The starting design is a 74-residue minibinder modelled against TsaE, a tRNA threonylcarbamoyladenosine biosynthesis protein from Streptomyces coelicolor.

Target sequence: MRELGRRLAKLLRAGDLVMLSGELGAGKTTLTRGLGEGLGVRGAVTSPTFVIARVHPSLGDGPPLVHVDAYRLSGGLDEMEDLDLDVSLSDSVIVVEWGEGKVEELTEDRLRLRIDRAVGDTADEVRHVTVTGLGERWATADVSVLAG

Starting binder: PGIRLLPDERNGLGPGTVILEVPFPEDEEIADAMAEYLAAARAARRNPRLRAAFEDKLRQMRRFLPRLRRRLLR

Predicted structure:
Amino acid sequence: MRELGRRLAKLLRAGDLVMLSGELGAGKTTLTRGLGEGLGVRGAVTSPTFVIARVHPSLGDGPPLVHVDAYRLSGGLDEMEDLDLDVSLSDSVIVVEWGEGKVEELTEDRLRLRIDRAVGDTADEVRHVTVTGLGERWATADVSVLAG
Amino acid sequence: PGIRLLPDERNGLGPGTVILEVPFPEDEEIADAMAEYLAAARAARRNPRLRAAFEDKLRQMRRFLPRLRRRLLR
Repeated sequence: MRELGRRLAKLLRAGDLVMLSGELGAGKTTLTRGLGEGLGVRGAVTSPTFVIARVHPSLGDGPPLVHVDAYRLSGGLDEMEDLDLDVSLSDSVIVVEWGEGKVEELTEDRLRLRIDRAVGDTADEVRHVTVTGLGERWATADVSVLAG
Repeated sequence: PGIRLLPDERNGLGPGTVILEVPFPEDEEIADAMAEYLAAARAARRNPRLRAAFEDKLRQMRRFLPRLRRRLLR
């Protein structure tokens, strides 16, 4: 999971939006930590649950990571831009947890990751990550490079 | 090996979608769940208006706890 986040960072640019969903313990925080590592951001990536958003500045010249819990957003992405953040969202890589139905009206360009457990209650040490590229930003991108 | 590409020829995936099989050991799963739960608990202590939202996170942890209990009782 953490390695997937590191690989994902190589595909992302400033202004890109990632929609991330999964149940508790599916791997959302672990993936986002790997993404923060791949972007070279400062500090431990922690869940933004109930805090709305956390900003992780770059240690270098890369984009900051903005990590959002959309469960508490009522106005979608416009509400996010009303937040008093130290960074511009257009200059950031944005990860939105639980963003379904809340961000689609604001941008067509999204990378969606859904993390599912294997079938049943088996203690399989794997996850199924469904990756969907949406909009013109992702129309020609090859997301299968995340595998291997 | 690491992250494996799964076949996506089945109905419902559509173009531009892939499914990845990703390693995620049980100890990393537990750590991930605890990190999210603890962040929610800290926020709810600071802001009483979040108590109802924290109850939902607690219900999610209760669905997760059977895995923790099995591990602790070994």

All the structures and binding effects described here are computed, and none has been measured.

The binder lays a strand alongside the target's Arg127 to Val131, joining it through backbone hydrogen bonds. Just past that strand, binder Phe24 sits among target Met1, Ala26, Gly27, Thr30 and Arg127. Two binder helices then cover the target's glycine-rich stretch from Leu24 to Thr30 and reach toward its Phe50. Each candidate is compared with the parent sequence, meaning the best design so far.

## Candidate 1: positions 6, 26 and 50

Say we engineer Leu6Ile/Glu26Met/Leu50Tyr into the binder. Gain, loss, or no real change in binding?

Prediction: Gain. In a binder loop, Leu50 touches target Phe50, while the larger tyrosine reaches target Val51 as well. Ile6 keeps leucine's contact with target His128. Met26, like the glutamate it replaces, only grazes target Glu125, but it brings no negative charge near that acid. Broader hydrophobic contact and less repulsion may both help, though their shares cannot be separated. All three mutations enter the parent sequence.

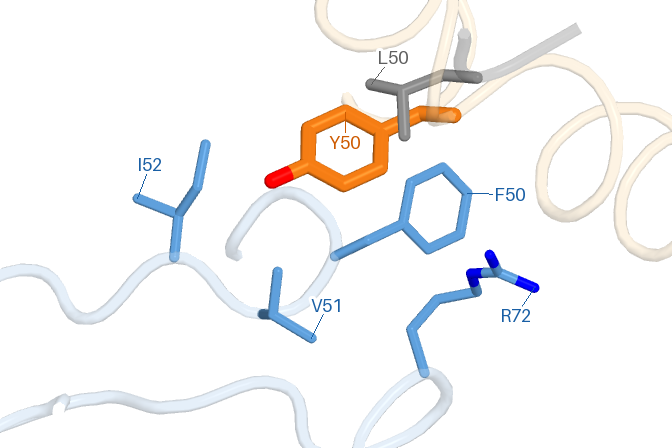
Leu50Tyr, with the old side chain in gray, the new one in orange, and target Phe50, Val51, Ile52 and Arg72 in blue. In every panel, a dashed line is a polar contact in that particular model; only those that persist from model to model count as bonds in the text.

## Candidate 2: positions 1 and 46

Up, down, or flat: how does Pro1Ser/Arg46Ala affect binding?

Prediction: Up, slightly. At the binder's N-terminus, proline rests against target Gly148, whereas serine hydrogen-bonds to target Arg7. In the first helix, Arg46 lies near the equally positive target Arg54, and alanine removes that pairing without making a lasting contact. Either change could explain the small gain, and both are carried forward.

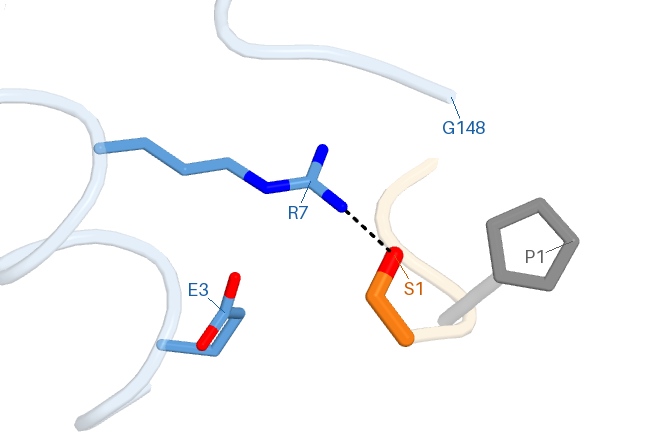
Pro1Ser beside target Glu3, Arg7 and Gly148.

## Candidate 3: positions 18, 24 and 60

Put plainly, does Val18Ile/Phe24Met/Gln60Glu help or harm binding?

Prediction: Neither, really. On the strand, Ile18 meets target Val131 and Val143 just as valine does. In the second helix, Glu60 retains glutamine's contacts with target Leu24. Met24 gives up much of the ring's reach but lies against target Val126 and Arg127, keeping the backbone bond to Glu125. The parent sequence stays.

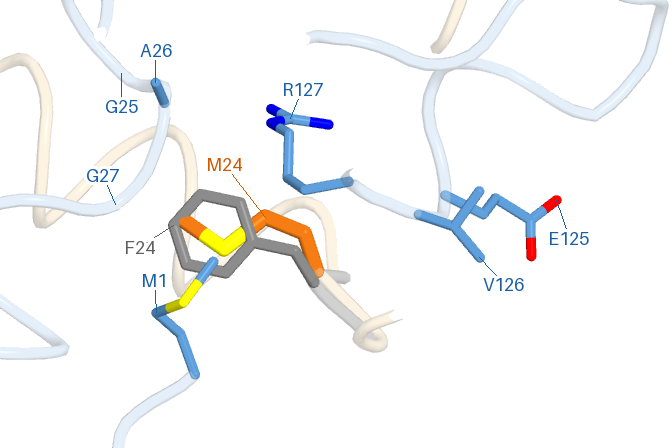
Phe24Met with target Met1, Gly27, Glu125, Val126 and Arg127.

## Candidate 4: positions 16, 18 and 24

Does Gly16Asn/Val18Ile/Phe24Met enhance binding to the target?

Prediction: No, binding is essentially unaltered. In the loop before the strand, Asn16 keeps glycine's backbone bond to target Gly133 and adds hydrogen bonds to the backbone of Trp138 and Ala139. Ile18 again behaves like valine, while Met24 loses touch with target Ala26 and Thr30. The new bonds may do little more than replace bonds to water. Nothing is carried forward.

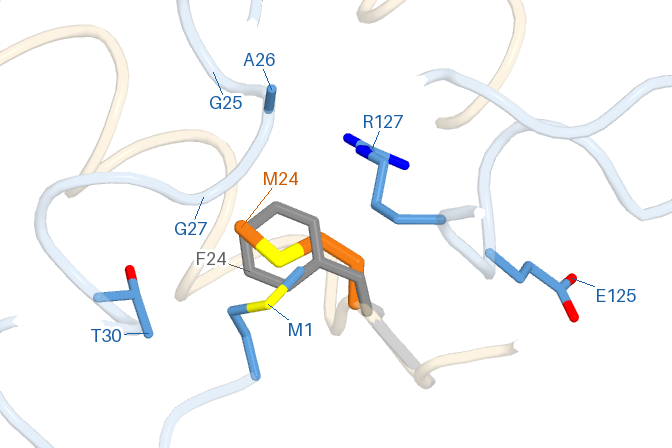
Phe24Met among target Met1, Ala26, Gly27, Thr30 and Arg127.

## Candidate 5: positions 18 and 40

Might Val18Asn/Ala40Ile make this a weaker binder?

Prediction: Yes, a weaker binder. Asn18 preserves the backbone bond to target Val131 but loses valine's side-chain contact with it. In the first helix, Ile40 touches target Thr49 as well as alanine's partner, Phe50. A polar amide on a hydrophobic patch is a plausible cause, although extra bulk at position 40 could also matter. Both mutations are dropped.

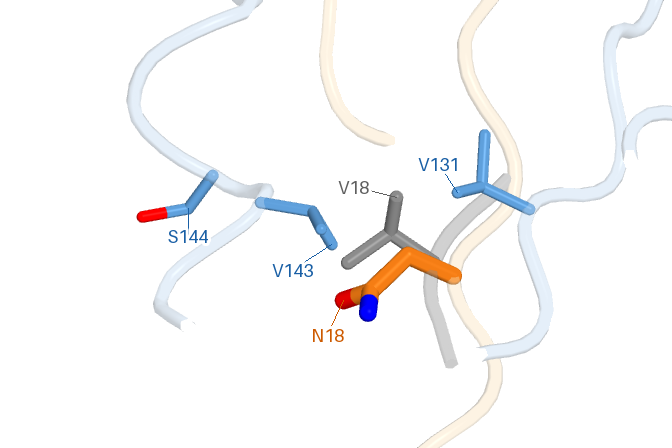
Val18Asn facing target Val131, Val143 and Ser144.

## Candidate 6: positions 18 and 57

How does Val18Trp/Lys57Val compare with the parent sequence?

Prediction: It probably matches it. Despite its size, Trp18 keeps valine's contacts with target Val131 and Val143, suggesting that this site cares more about hydrophobicity than volume. In the second helix, Val57 settles against target Phe50, which lysine only skims. The parent sequence is unchanged.

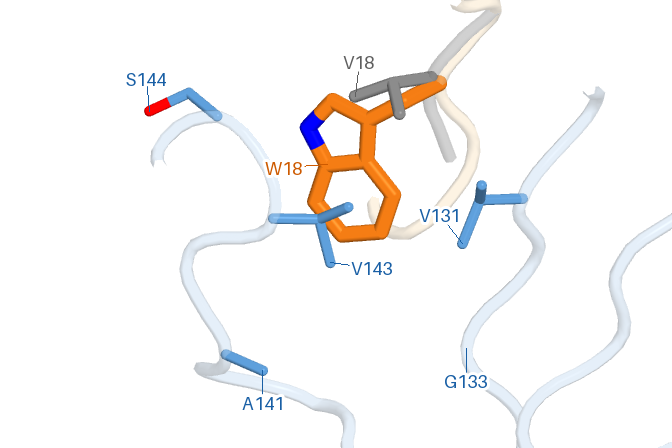
Val18Trp near target Val131, Gly133, Ala141 and Val143.

## Candidate 7: positions 24 and 61

Suppose the binder carries Phe24Gln/Met61Tyr. Is that a gain, a loss, or no real change?

Prediction: Loss. Gln24 hydrogen-bonds to the backbone of target Gly25 but gives up the ring's contacts with Met1, Ala26, Gly27 and Thr30. In the second helix, Tyr61 leans on target Leu24 as methionine does. Lost nonpolar contact at binder position 24 seems the likelier cause, though it is not isolated. Neither mutation is kept.

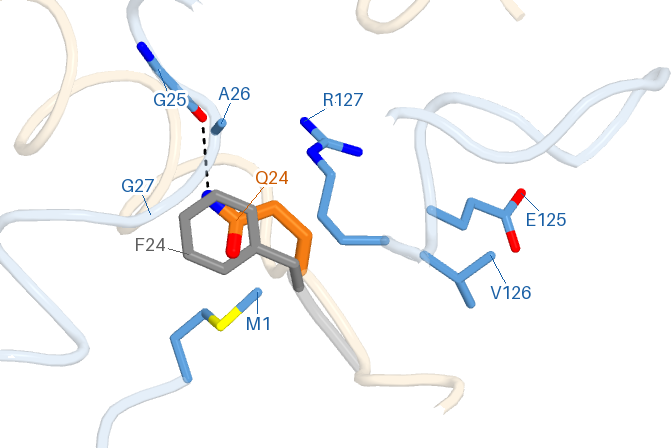
Phe24Gln with target Met1, Gly25, Ala26, Gly27 and Arg127.

## Candidate 8: position 24

Does binding go up, go down, or stay flat with Phe24Met alone?

Prediction: Flat. Methionine keeps the contacts with target Met1, Gly27 and Arg127 and the backbone bond to Glu125, trading Ala26 and Thr30 for Val126. A flexible hydrophobic chain apparently stands in for the aromatic ring. The parent sequence retains Phe24.

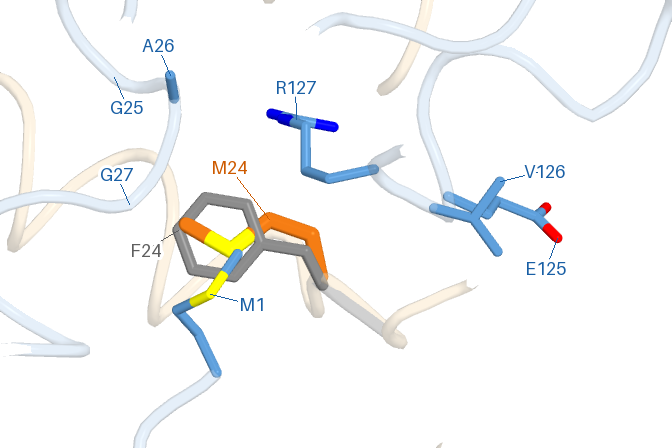
Phe24Met beside target Met1, Gly27, Val126 and Arg127.

## Candidate 9: positions 40, 53 and 54

Does Ala40Phe/Ala53Ile/Phe54Tyr help or harm binding?

Prediction: Harms. The two alanines, one on each helix, sit against target Phe50, and both replacements lose that contact. Phe40 only brushes the target, while Ile53 lies against target Tyr71 and Arg72. Tyr54 loses phenylalanine's faint contact with target Phe50. The larger side chains may spoil the fit around that ring, and all three are set aside.

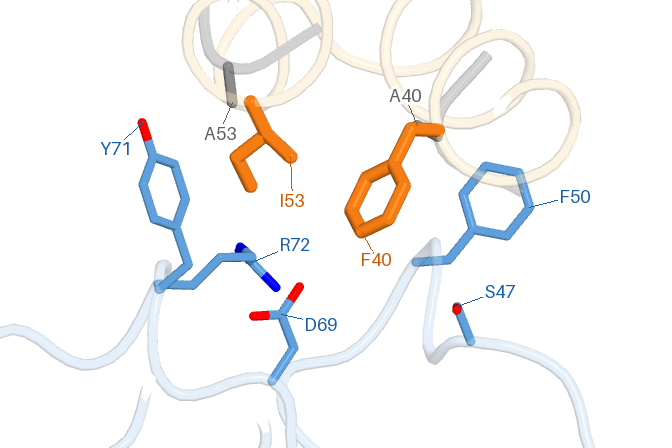
Ala53Ile and Ala40Phe with target Ser47, Phe50, Asp69, Tyr71 and Arg72.

## Candidate 10: positions 22, 24 and 32

Is binding enhanced by Val22Tyr/Phe24Leu/Asp32Asn?

Prediction: No, it is reduced. In the first helix, Asp32 hydrogen-bonds to the backbone of target Gly27, Thr29 and Thr30, whereas neutral asparagine keeps only the bond to the Thr30 side chain. On the strand, Tyr22 leaves target Val129 for Glu3, Leu4 and Arg7, and binder Ile3 loses its hold on those same residues. Leu24 preserves phenylalanine's contacts, so suspicion falls on the other two mutations. The parent sequence stands.

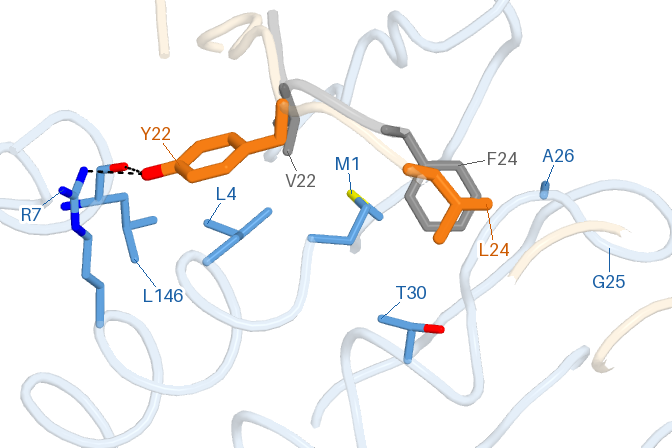
Phe24Leu and Val22Tyr among target Met1, Leu4, Arg7, Ala26, Thr30 and Leu146.

## Candidate 11: positions 16, 19 and 24

Would Gly16His/Ile19Thr/Phe24Met weaken the binder?

Prediction: Yes, slightly. His16 adds hydrogen bonds to the backbone of target Ala139 and Ala141. On the strand, however, Thr19 hardly reaches target His128, where isoleucine rests, and the Met24 side chain retains only target Gly27 and Arg127. Since Phe24Met alone is predicted to be neutral, the cost may come from the other mutations or from the combination. None is adopted.

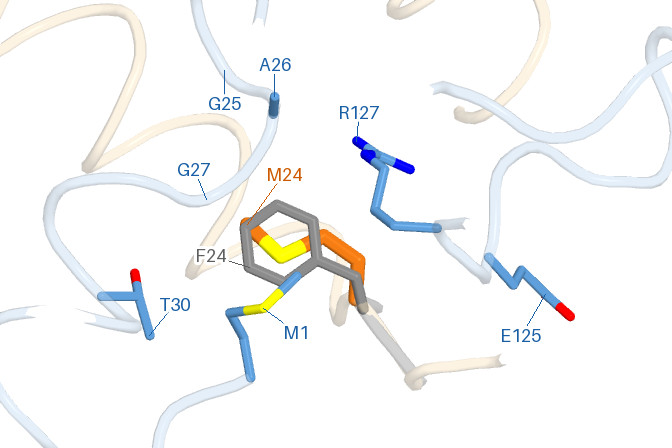
Phe24Met near target Met1, Gly27, Thr30 and Arg127.

## Candidate 12: positions 22, 37 and 74

How does Val22Gln/Tyr37Trp/Arg74Lys fare against the parent sequence?

Prediction: It probably underperforms it. Gln22 stays on target Val129 but swaps Met1 for Leu4, and binder Ile3 again loses target Glu3, Leu4 and Arg7. Trp37, like tyrosine, scarcely meets target Leu24, and the terminal Lys74 preserves arginine's salt bridge to target Asp124. Together with candidate 10, this suggests that longer side chains at position 22 displace the binder's N-terminal loop. The mutations are discarded.

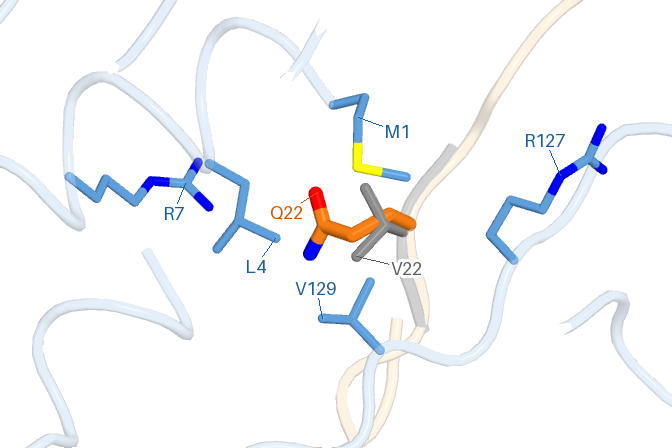
Val22Gln with target Met1, Leu4, Arg7, Arg127 and Val129.

## Candidate 13: positions 15, 24 and 50

Say we introduce Pro15Asn/Phe24Asp/Tyr50Phe. Gain, loss, or no real change?

Prediction: Loss. Asp24 forms a salt bridge with target Arg127 but abandons Met1, Ala26, Gly27 and Thr30. Asn15 makes glancing contacts where proline has no stable ones, and neighboring Gly16 loses its bond to target Gly133. The binder's new Phe50 still meets the target's Phe50 and adds target Arg72. The salt bridge probably fails to repay the lost nonpolar contact, though the altered loop may contribute. The parent sequence remains.

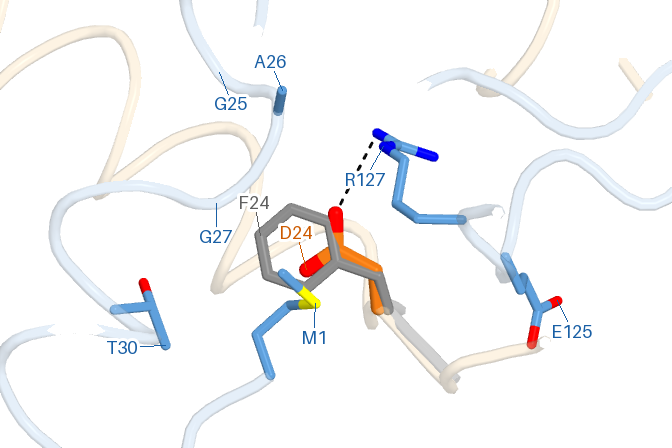
Phe24Asp beside target Met1, Ala26, Gly27, Thr30 and Arg127.

## Candidate 14: position 32

Up, down, or flat: what does Asp32Thr do to binding?

Prediction: Down. Threonine touches target Gly25 but loses all of aspartate's hydrogen bonds to Gly27, Thr29 and Thr30. The salt bridge from binder Glu36 to target Lys28 also disappears. Backbone NH groups at the start of a helix, as in this part of the target, make a natural seat for an anion, which likely explains why a neutral side chain falls short. Asp32 stays.

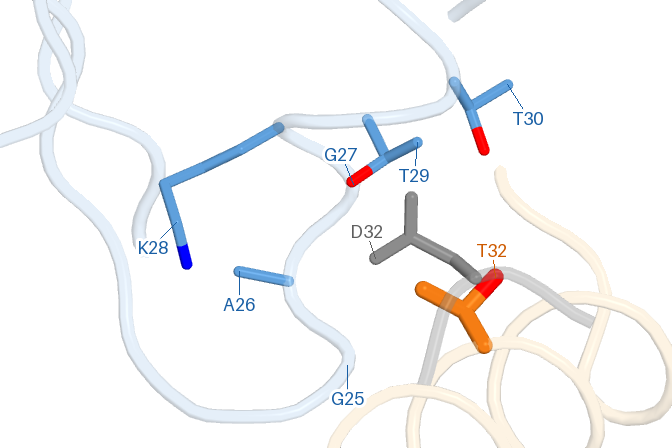
Asp32Thr against the target stretch from Gly25 to Thr30.

## Candidate 15: position 51

Is Arg51Leu a help or a harm to binding?

Prediction: A slight help. Neither side chain makes a lasting target contact from this spot in the second helix, so direct contacts do not explain the result. Elsewhere, binder Tyr50 gains target Ile52, and binder Arg71 no longer sits near the like charge of target Arg127, so the effect may be indirect. Leu51 joins the parent sequence.

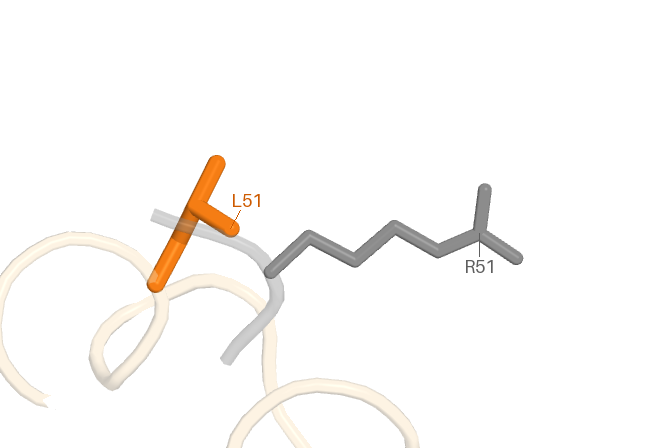
Arg51Leu, with no target residue near enough to be drawn.

## Candidate 16: positions 16 and 24

Does Gly16Asn/Phe24Leu strengthen binding?

Prediction: No, binding is about the same. Asn16 again adds bonds to the backbone of target Trp138 and Ala139. Leu24 holds target Gly27 and Arg127 and the backbone bond to Glu125, but lets go of Met1, Ala26 and Thr30. The two changes may offset each other, or each may matter little. Neither is carried forward.

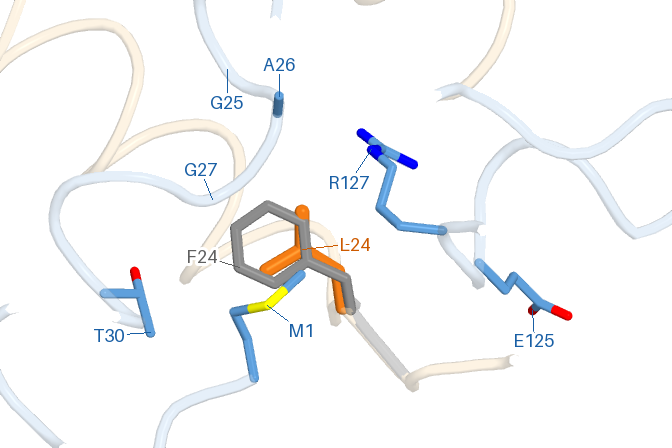
Phe24Leu among target Met1, Ala26, Gly27, Thr30 and Arg127.

## What this target wants

The best design overall is candidate 15, which carries Pro1Ser/Leu6Ile/Glu26Met/Arg46Ala/Leu50Tyr/Arg51Leu. It is predicted to be far better than the start, and its interface is modelled with confidence.

Final binder: SGIRLIPDERNGLGPGTVILEVPFPMDEEIADAMAEYLAAARAARANPRYLAAFEDKLRQMRRFLPRLRRRLLR

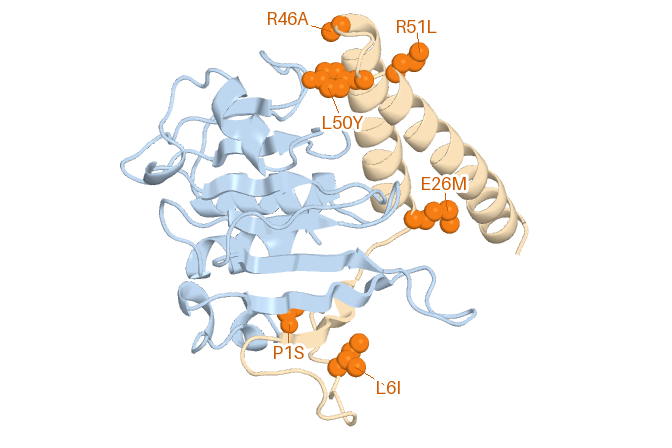
The final complex, with the target in pale blue, the binder in pale orange, and side chains that differ from the start as orange spheres.

The predictions favor a binder strand that pairs with the target's backbone through Val18, Leu20 and Val22 and presents hydrophobic side chains. Position 18 accepts valine, isoleucine or tryptophan, while position 22 seems best kept small. Position 24 suits phenylalanine, with methionine and apparently leucine as substitutes. In the first helix, the predictions favor Asp32 against the target's glycine-rich stretch, flanked by salt bridges from binder Glu29 to target Arg117 and Arg127, and from binder Glu36 to target Lys28.

Near the target's Phe50 to Ile52 loop, the favored binder has tyrosine at 50, alanines at 40 and 53, and neutral residues in place of the arginines at 46 and 51. The clearest predicted change to avoid is removing the carboxylate at 32. With less certainty, because these mutations come in combinations, the predictions also argue against polar side chains at 18 and 24, long ones at 22, and extra bulk on the helices around target Phe50, even when such a change brings a new hydrogen bond or salt bridge.